# Mutations in a minibinder against a DinB superfamily protein

The target was a DinB superfamily protein from Actinomycetota.

Target sequence: MLQRYLTEERRNLLSRLDGLSERDVRWPGTPTGTNLLGLVKHVASIELGYLGDVFDRPSGIPLPWLDDDAEPDADLWATAEESRDDVLALHHAAAAHADATIDALDLDAPGVVPWWAPERRQVTLQQVLVHVVAETAHHAGHADVLRELLDGRAGDDRGNLTARSPAEWAAHRRRLEAVAEAVAPS

Starting binder sequence: MRPLYDFALFLFDRGVSSEEFRRLLRRFAKEIGASEEEIEKAITYWRWARFFMARGSDRNDRR

Predicted structure:
Amino acid sequence: MLQRYLTEERRNLLSRLDGLSERDVRWPGTPTGTNLLGLVKHVASIELGYLGDVFDRPSGIPLPWLDDDAEPDADLWATAEESRDDVLALHHAAAAHADATIDALDLDAPGVVPWWAPERRQVTLQQVLVHVVAETAHHAGHADVLRELLDGRAGDDRGNLTARSPAEWAAHRRRLEAVAEAVAPS
Amino acid sequence: MRPLYDFALFLFDRGVSSEEFRRLLRRFAKEIGASEEEIEKAITYWRWARFFMARGSDRNDRR
Repeated sequence: MLQRYLTEERRNLLSRLDGLSERDVRWPGTPTGTNLLGLVKHVASIELGYLGDVFDRPSGIPLPWLDDDAEPDADLWATAEESRDDVLALHHAAAAHADATIDALDLDAPGVVPWWAPERRQVTLQQVLVHVVAETAHHAGHADVLRELLDGRAGDDRGNLTARSPAEWAAHRRRLEAVAEAVAPS
Repeated sequence: MRPLYDFALFLFDRGVSSEEFRRLLRRFAKEIGASEEEIEKAITYWRWARFFMARGSDRNDRR
């Protein structure tokens, strides 16, 4: 059950890159630099940590951004030397390793999360799975918004939004802005 | 090998530098007869701990 949700959220995240240029997959969508390719790279890293080293199952996959001299936030963006294909290959390798961990262990299997508070470091596979699913879904939601900012299409809305023409969306947005201005403090 | 990993996390909680961590860890590992594999696992714990703690609070994964 939990593994199916993880698989679905990985797929949701990756699909947000479909059809975009190398420029657009890296384009910073927020003032803090959040971008699609960085989200994929980050999720791959957390799968290798949480669903690998936490359970004494090292992948052997090097993560340079864990190095002592790594630039801060180096997992959150791809350098010009890190191709889209390199980051996708990392994602697929990380997912395969994480899935092998899930397949090999019972949900009660113990692990250690070194970066959690000392009193919470001892965990089970089930606890970590819930955490990783939530983390991946969170970033897939970020990817949905980033993709919409790039091409105007809602991401994984699953039919929750009313279909509108571009002009109707513009009018709707102006109405929302007007409401927001109307409730501004006096 | 729990003593080695406990020591690694102890050093992390103390905020020692990367250079001091590696030096102190290897000295302790020699004293307790830890294998190279066990040393690498302890270094791995430390690398992950540093990686996530360097993020600050805006990451929402300090859980």

All structures and binding outcomes described here were predicted by computation, and none was measured in an experiment.

## R2Y/D61N

R2Y/D61N left predicted binding essentially unchanged, so the starting design remained the baseline. Binder D61 had lain near the like-charged target E135, whereas N61 hydrogen-bonded to target H131 and, through its backbone, W116. These contacts brought no evident gain, and position 2 had no lasting partner with either residue.

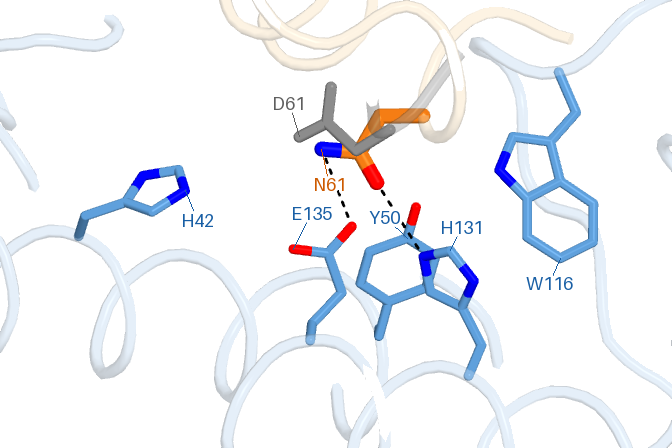
D61N, with the old side chain in gray, the new in orange, and target residues including W116, H131 and E135 in blue. Each close-up shows one of several predicted models, with close polar atoms joined by dashes; only those that persist from model to model count as bonds in the text.

## T44S/R59P

The T44S/R59P design was a better predicted binder and became the baseline. In the binder's third helix, T44 had packed against target D53, and the smaller serine hydrogen-bonded to it instead. Binder Y5 and S18 gained hydrogen bonds to target D56 and D68, respectively. Loop position 59 made no steady contact before or after, though proline may have stiffened the loop. Neither mutation was tested alone.

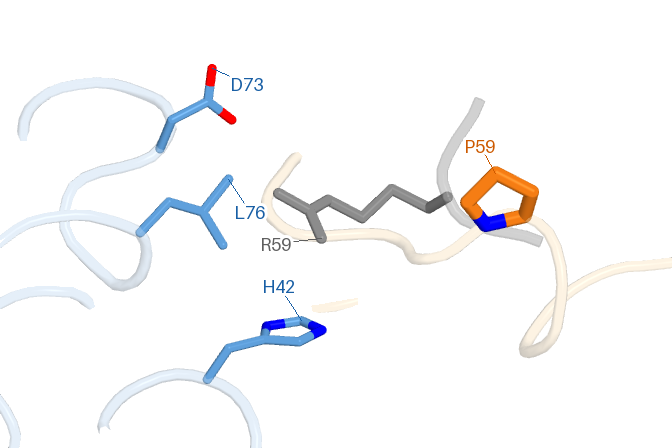
R59P, shown with target H42, D73 and L76.

## F12N/W48V/F51W/D58G

F12N/W48V/F51W/D58G was predicted to destabilize the complex greatly. Binder W48, in the third helix, had spread across target S45, L48, G49, L63 and L66 and hydrogen-bonded to D53; valine reached only D53 and W115. Binder N12 lost a light contact with target P114 and R121, W51 kept its predecessor's partners and added target H42, and position 58 stayed unengaged. Lost packing may have contributed, but no single mutation could be blamed.

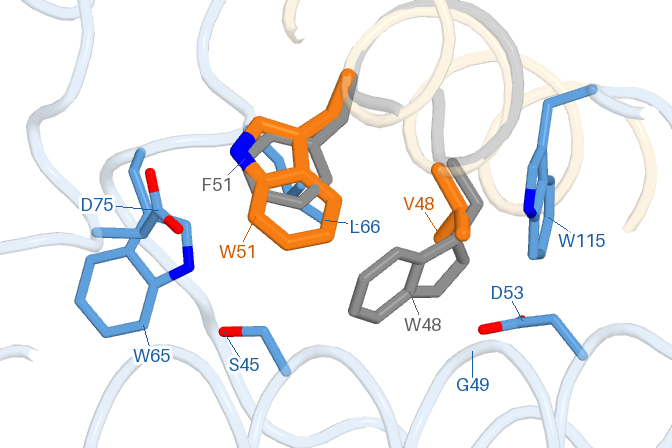
W48V and F51W among target S45, G49, D53, W65, L66, D75 and W115.

## K41S/R50K/R55E/R62K

The predicted effect of K41S/R50K/R55E/R62K was negative. The third helix lost the salt bridges from K41 to target D56 and from R50 to target D68, while E55 placed a carboxylate near target D73 and D75. This poorer match to an acidic surface probably outweighed any relief from removing binder R62 from the vicinity of target R120.

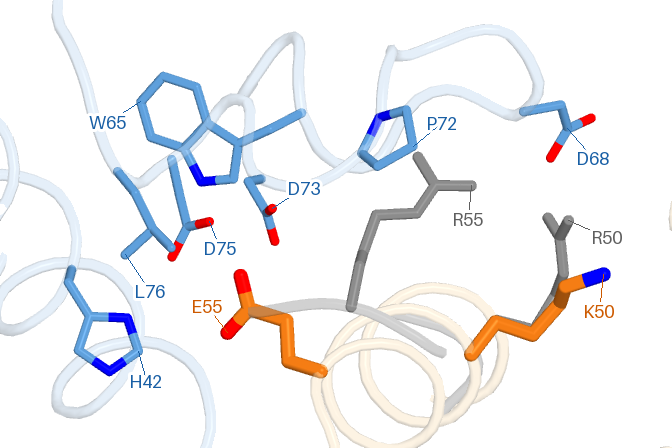
R55E and R50K, with target residues including D68, D73 and D75.

## F51R/F52M

F51R/F52M gave a far poorer predicted binder. In the baseline's third helix, F51 had rested on target S45, W65, L66 and D75, and F52 on target I46, Y50 and W115. The mutant could not be placed reliably, so its contacts offered no explanation. A charged side chain may have been ill suited to the nonpolar faces of target W65 and L66.

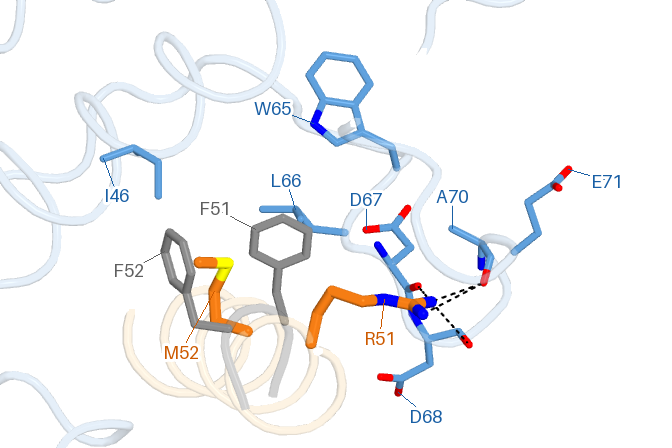
F51R and F52M, with target residues including I46, W65 and L66.

## F12Y/R47V

F12Y/R47V was expected to hurt binding. In the third helix, V47 still packed against target L66, but could replace neither arginine's hydrogen bond to that residue's backbone nor its salt bridge with target D67. Binder Y12, like F12, only grazed the target. The lost polar contacts were a plausible cause, although the two mutations were not separated.

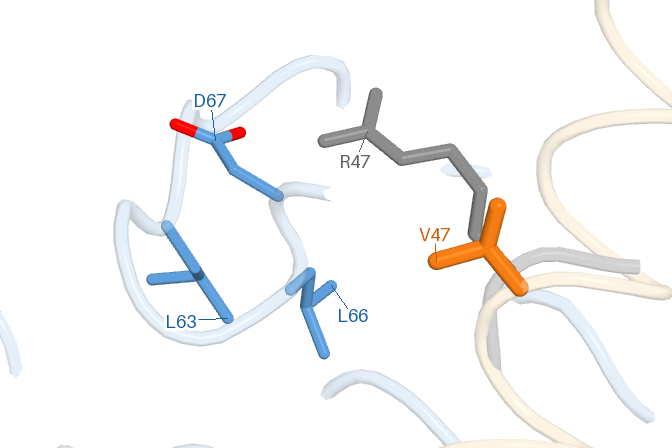
R47V beside target L63, L66 and D67.

## Y45L/M53V/D61S/R62Q

The predicted effect of Y45L/M53V/D61S/R62Q was neutral, and the baseline was retained. The binder shifted, with L45 in the third helix lying against target D53, V54 and P114 where tyrosine had covered V112 and P114. Binder V53 preserved methionine's contact with target W115. The loop lost both a backbone hydrogen bond to target E135 and a like-charge approach to target R120, so gains and losses may have cancelled.

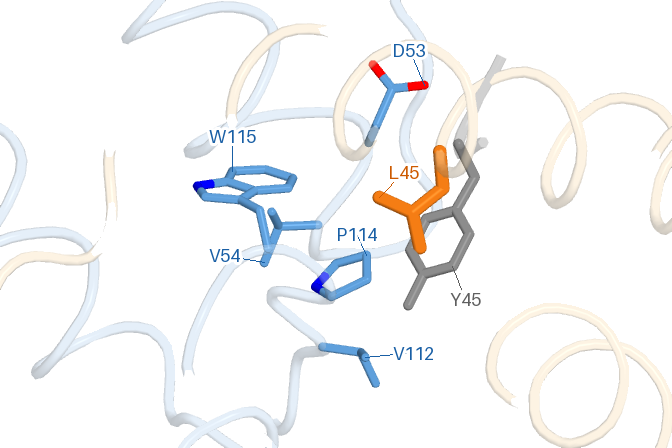
Y45L among target D53, V54, V112, P114 and W115.

## F51W

On its own, F51W was predicted to destabilize the complex. Tryptophan met the same target residues as phenylalanine, namely S45, W65, L66 and D75, so the contacts did not explain the decline. The larger ring may have fitted the site less comfortably.

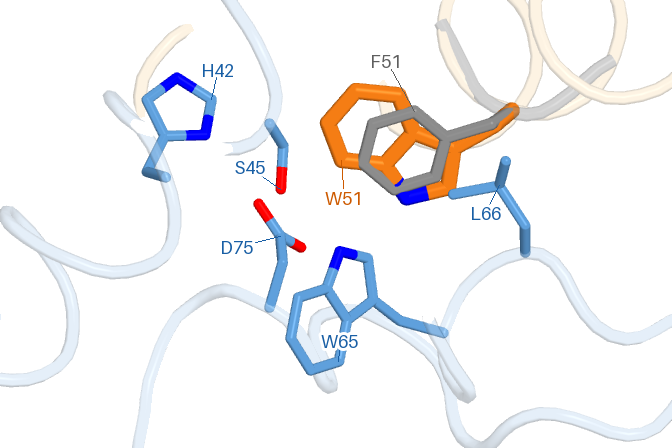
F51W with target H42, S45, W65, L66 and D75.

## R55K

R55K was expected to help binding, and it joined T44S/R59P in the baseline. Late in the third helix, arginine had only brushed target D73. Lysine formed salt bridges with target D73 and D75 and packed against H42, while binder D58 gained a hydrogen bond to the backbone of target A117. Since the charge was unchanged, the benefit probably came from geometry, with the compact ammonium group fitting the two carboxylates better.

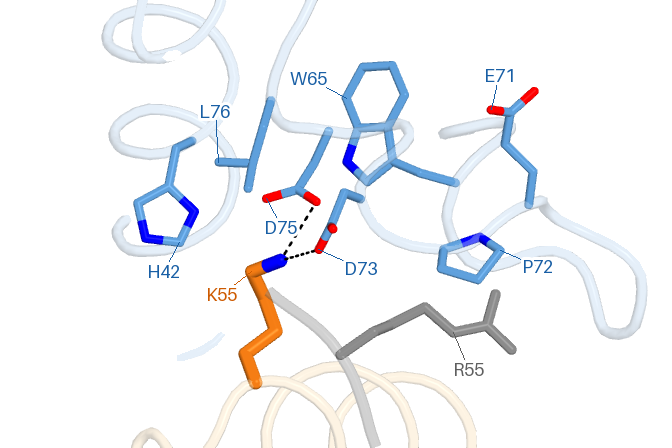
R55K, with target residues including H42, D73 and D75.

## F12D

F12D had a strongly negative predicted effect. F12, in the binder's first helix, had made only glancing contact with target P114 and R121, and aspartate held neither. The binder shifted, and its neighbouring D13 lost a salt bridge to target R121. The ring may have supported the binder's fold or orientation more than its slight contacts suggested.

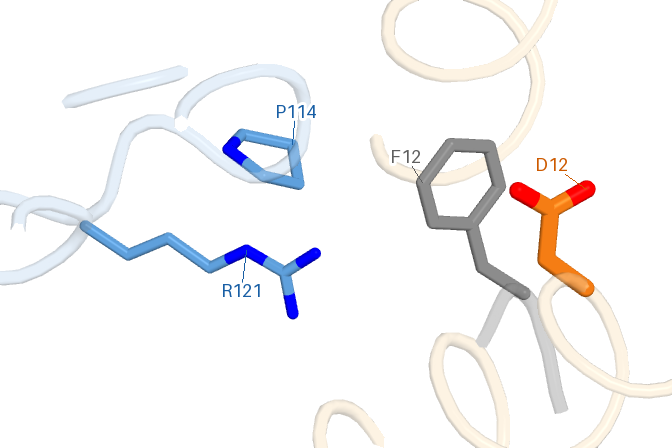
F12D with target P114 and R121.

## F52M

The F52M design was a poorer predicted binder. Methionine retained the ring's partners, target I46, Y50 and W115, but other contacts changed. Binder W48 gained target W115, whereas binder Y5 and F51 lost packing against target D56 and S45, and the backbone of binder Y45 lost its hydrogen bond to target D53. A flexible chain may have seated this helix less firmly.

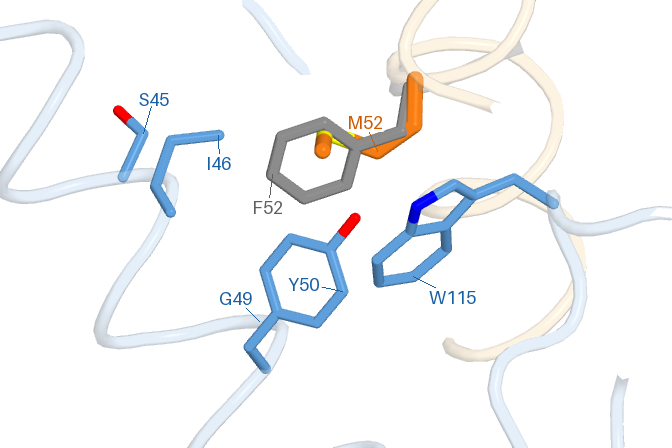
F52M among target S45, I46, G49, Y50 and W115.

## F51L

F51L was predicted to destabilize the complex severely. Leucine still touched target W65, L66 and D75 but no longer reached S45, and binder Y5 let go of target D56. New contacts from binder W48 and R50 did not compensate. Taken with F51W, this suggested a site suited to the size and flat shape of a phenyl ring, where hydrophobicity alone was insufficient.

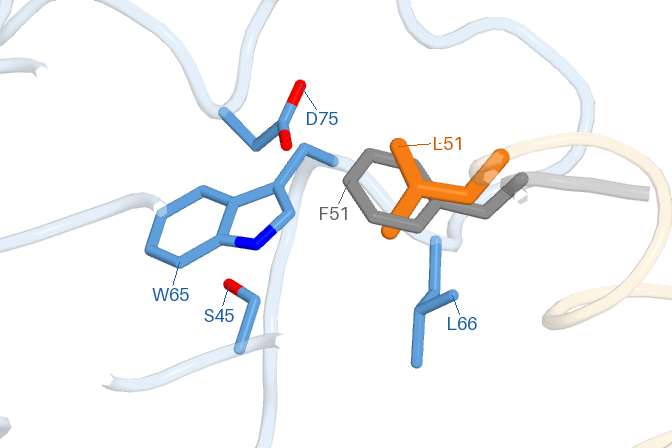
F51L with target S45, W65, L66 and D75.

## R62Q

R62Q was expected neither to help nor to hurt, and it was not carried forward. Neither side chain held a steady contact with the target, consistent with a loop position that contributed little in this baseline.

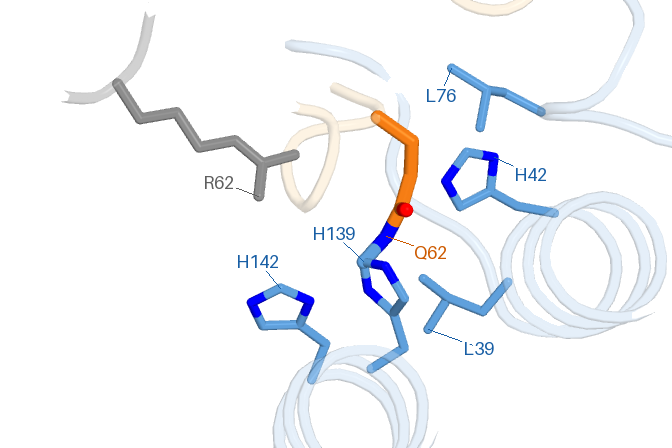
R62Q, with the old binder overlaid on the new pose and target L39, H42, L76, H139 and H142 shown.

## F12L/F52I/M53H/R62Y

F12L/F52I/M53H/R62Y produced a much poorer predicted binder. Binder I52 kept target W115 but lost I46 and Y50, and binder L12 had no lasting partner. Binder H53 exchanged packing against target W115 for a hydrogen bond to its backbone. From the loop, Y62 reached target H42, I46 and W115 and hydrogen-bonded to S45. These additions apparently could not offset the changes in the helices.

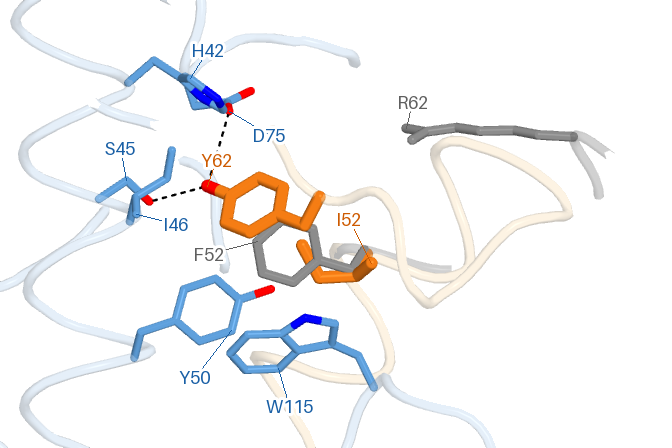
R62Y and F52I, with the old binder overlaid on the new pose, near target residues including H42, S45, I46, Y50 and W115.

## Y5H/F12W/Y45I/F51N

Y5H/F12W/Y45I/F51N was expected to hurt binding badly. Binder H5 lost target D56, I45 retained only target P114, and N51 retained only target L66. Binder W12 gained a hydrogen bond to the backbone of target P114, but binder R47 lost its salt bridge. The small, polar N51 was a likely contributor, given the other results at that position, though its share was not isolated.

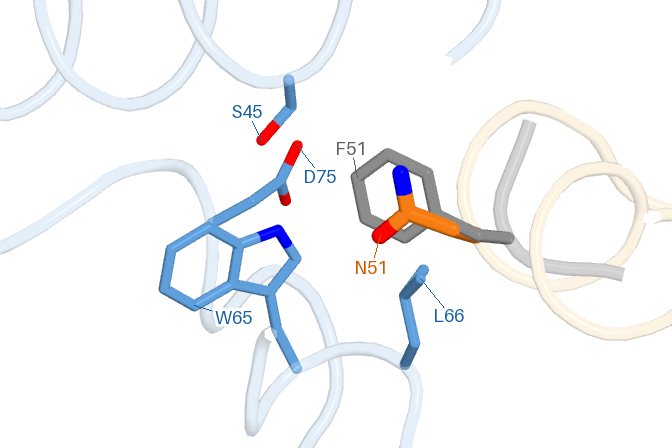
F51N with target S45, W65, L66 and D75.

## F51W/R62Q

For F51W/R62Q, the predicted effect was strongly negative. Binder W51 kept the existing packing and added a hydrogen bond to the backbone of target W65, while Q62 skimmed target R120. However, binder K55, D58 and N60 lost contacts with target H42, A117 and R120, respectively. Because R62Q alone had been neutral, tryptophan was the likelier cause, perhaps by disturbing K55 one helical turn away.

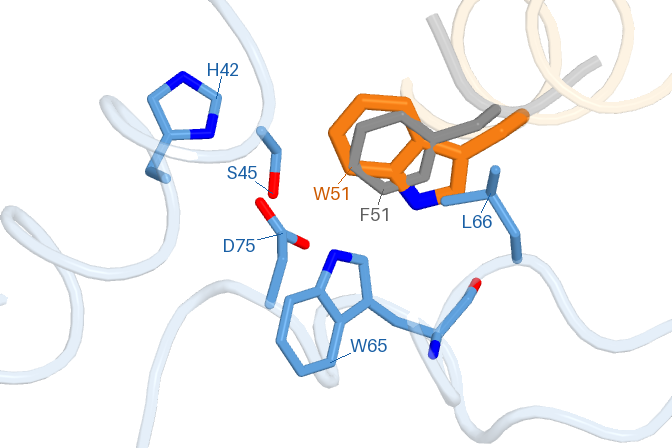
F51W among target H42, S45, W65, L66 and D75.

## Y5R/W48V/F52M/A54R

Y5R/W48V/F52M/A54R was predicted to stabilize the complex and became the baseline. In the first helix, Y5 had hydrogen-bonded to target D56; R5 formed a salt bridge with it and hydrogen-bonded to the backbone of target D53 and V54. Binder R2 also paired with target D56, and R54, unlike alanine, lightly touched target W65, L66 and D67.

Binder V48 traded tryptophan's broad footprint for target D53 and W115, and M52 kept target I46 and W115 but lost Y50. F52M had hurt alone, and W48V had appeared in a much poorer predicted binder. The new polar contacts may therefore have outweighed a packing cost, or the two smaller side chains may have fitted better together.

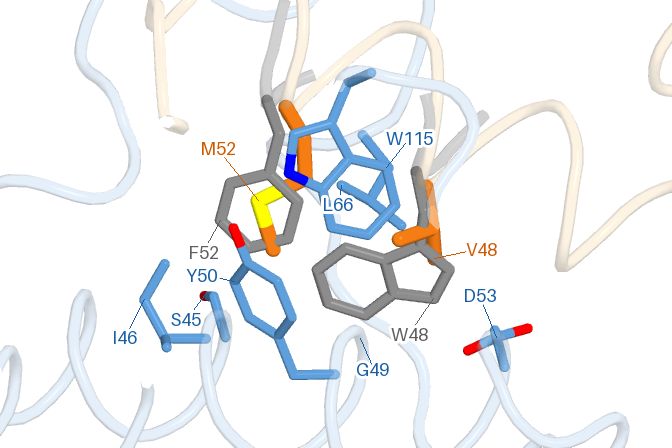
W48V and F52M, with target residues including I46, Y50, D53 and W115.

## The combined mutations: Y5R/T44S/W48V/F52M/A54R/R55K/R59P

This last baseline was the best design overall, a far better predicted binder than the starting design, with a confidently modelled interface.

Final binder sequence: MRPLRDFALFLFDRGVSSEEFRRLLRRFAKEIGASEEEIEKAISYWRVARFMMRKGSDPNDRR

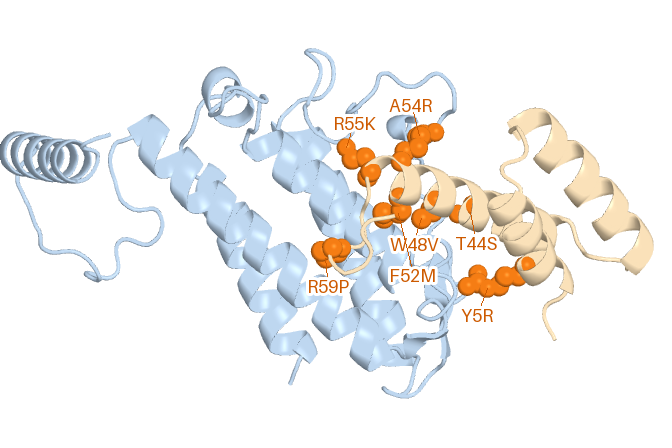
The final complex, with the target in pale blue, the binder in pale orange and side chains that differ from the start as orange spheres.

## What the predictions favored

The predictions favored positive side chains facing the target's aspartates: binder R2, R5 and K41 at target D56, R47 at D67, R50 at D68, and K55 at D73 and D75. Shape mattered as well as charge, since lysine outperformed arginine at position 55. Binder S44 offered a small hydrogen-bonding side chain to target D53, and binder D13 paired with target R121.

Among the binder's nonpolar positions, the clearest preference was for phenylalanine at 51, against target W65 and L66. Phenylalanine was also favored at 12, beside target P114. Positions 45, 48, 52 and 53 carried hydrophobic or aromatic side chains around target I46, P114 and W115, with some latitude, although V48 and M52 were favored only together and alongside R5 and R54.

The predictions argued against replacing binder F51 or F12, stripping salt bridges from the third helix, or placing an acid at position 55. Extra contacts from binder loop positions 61 and 62 did not accompany any gain in predicted binding.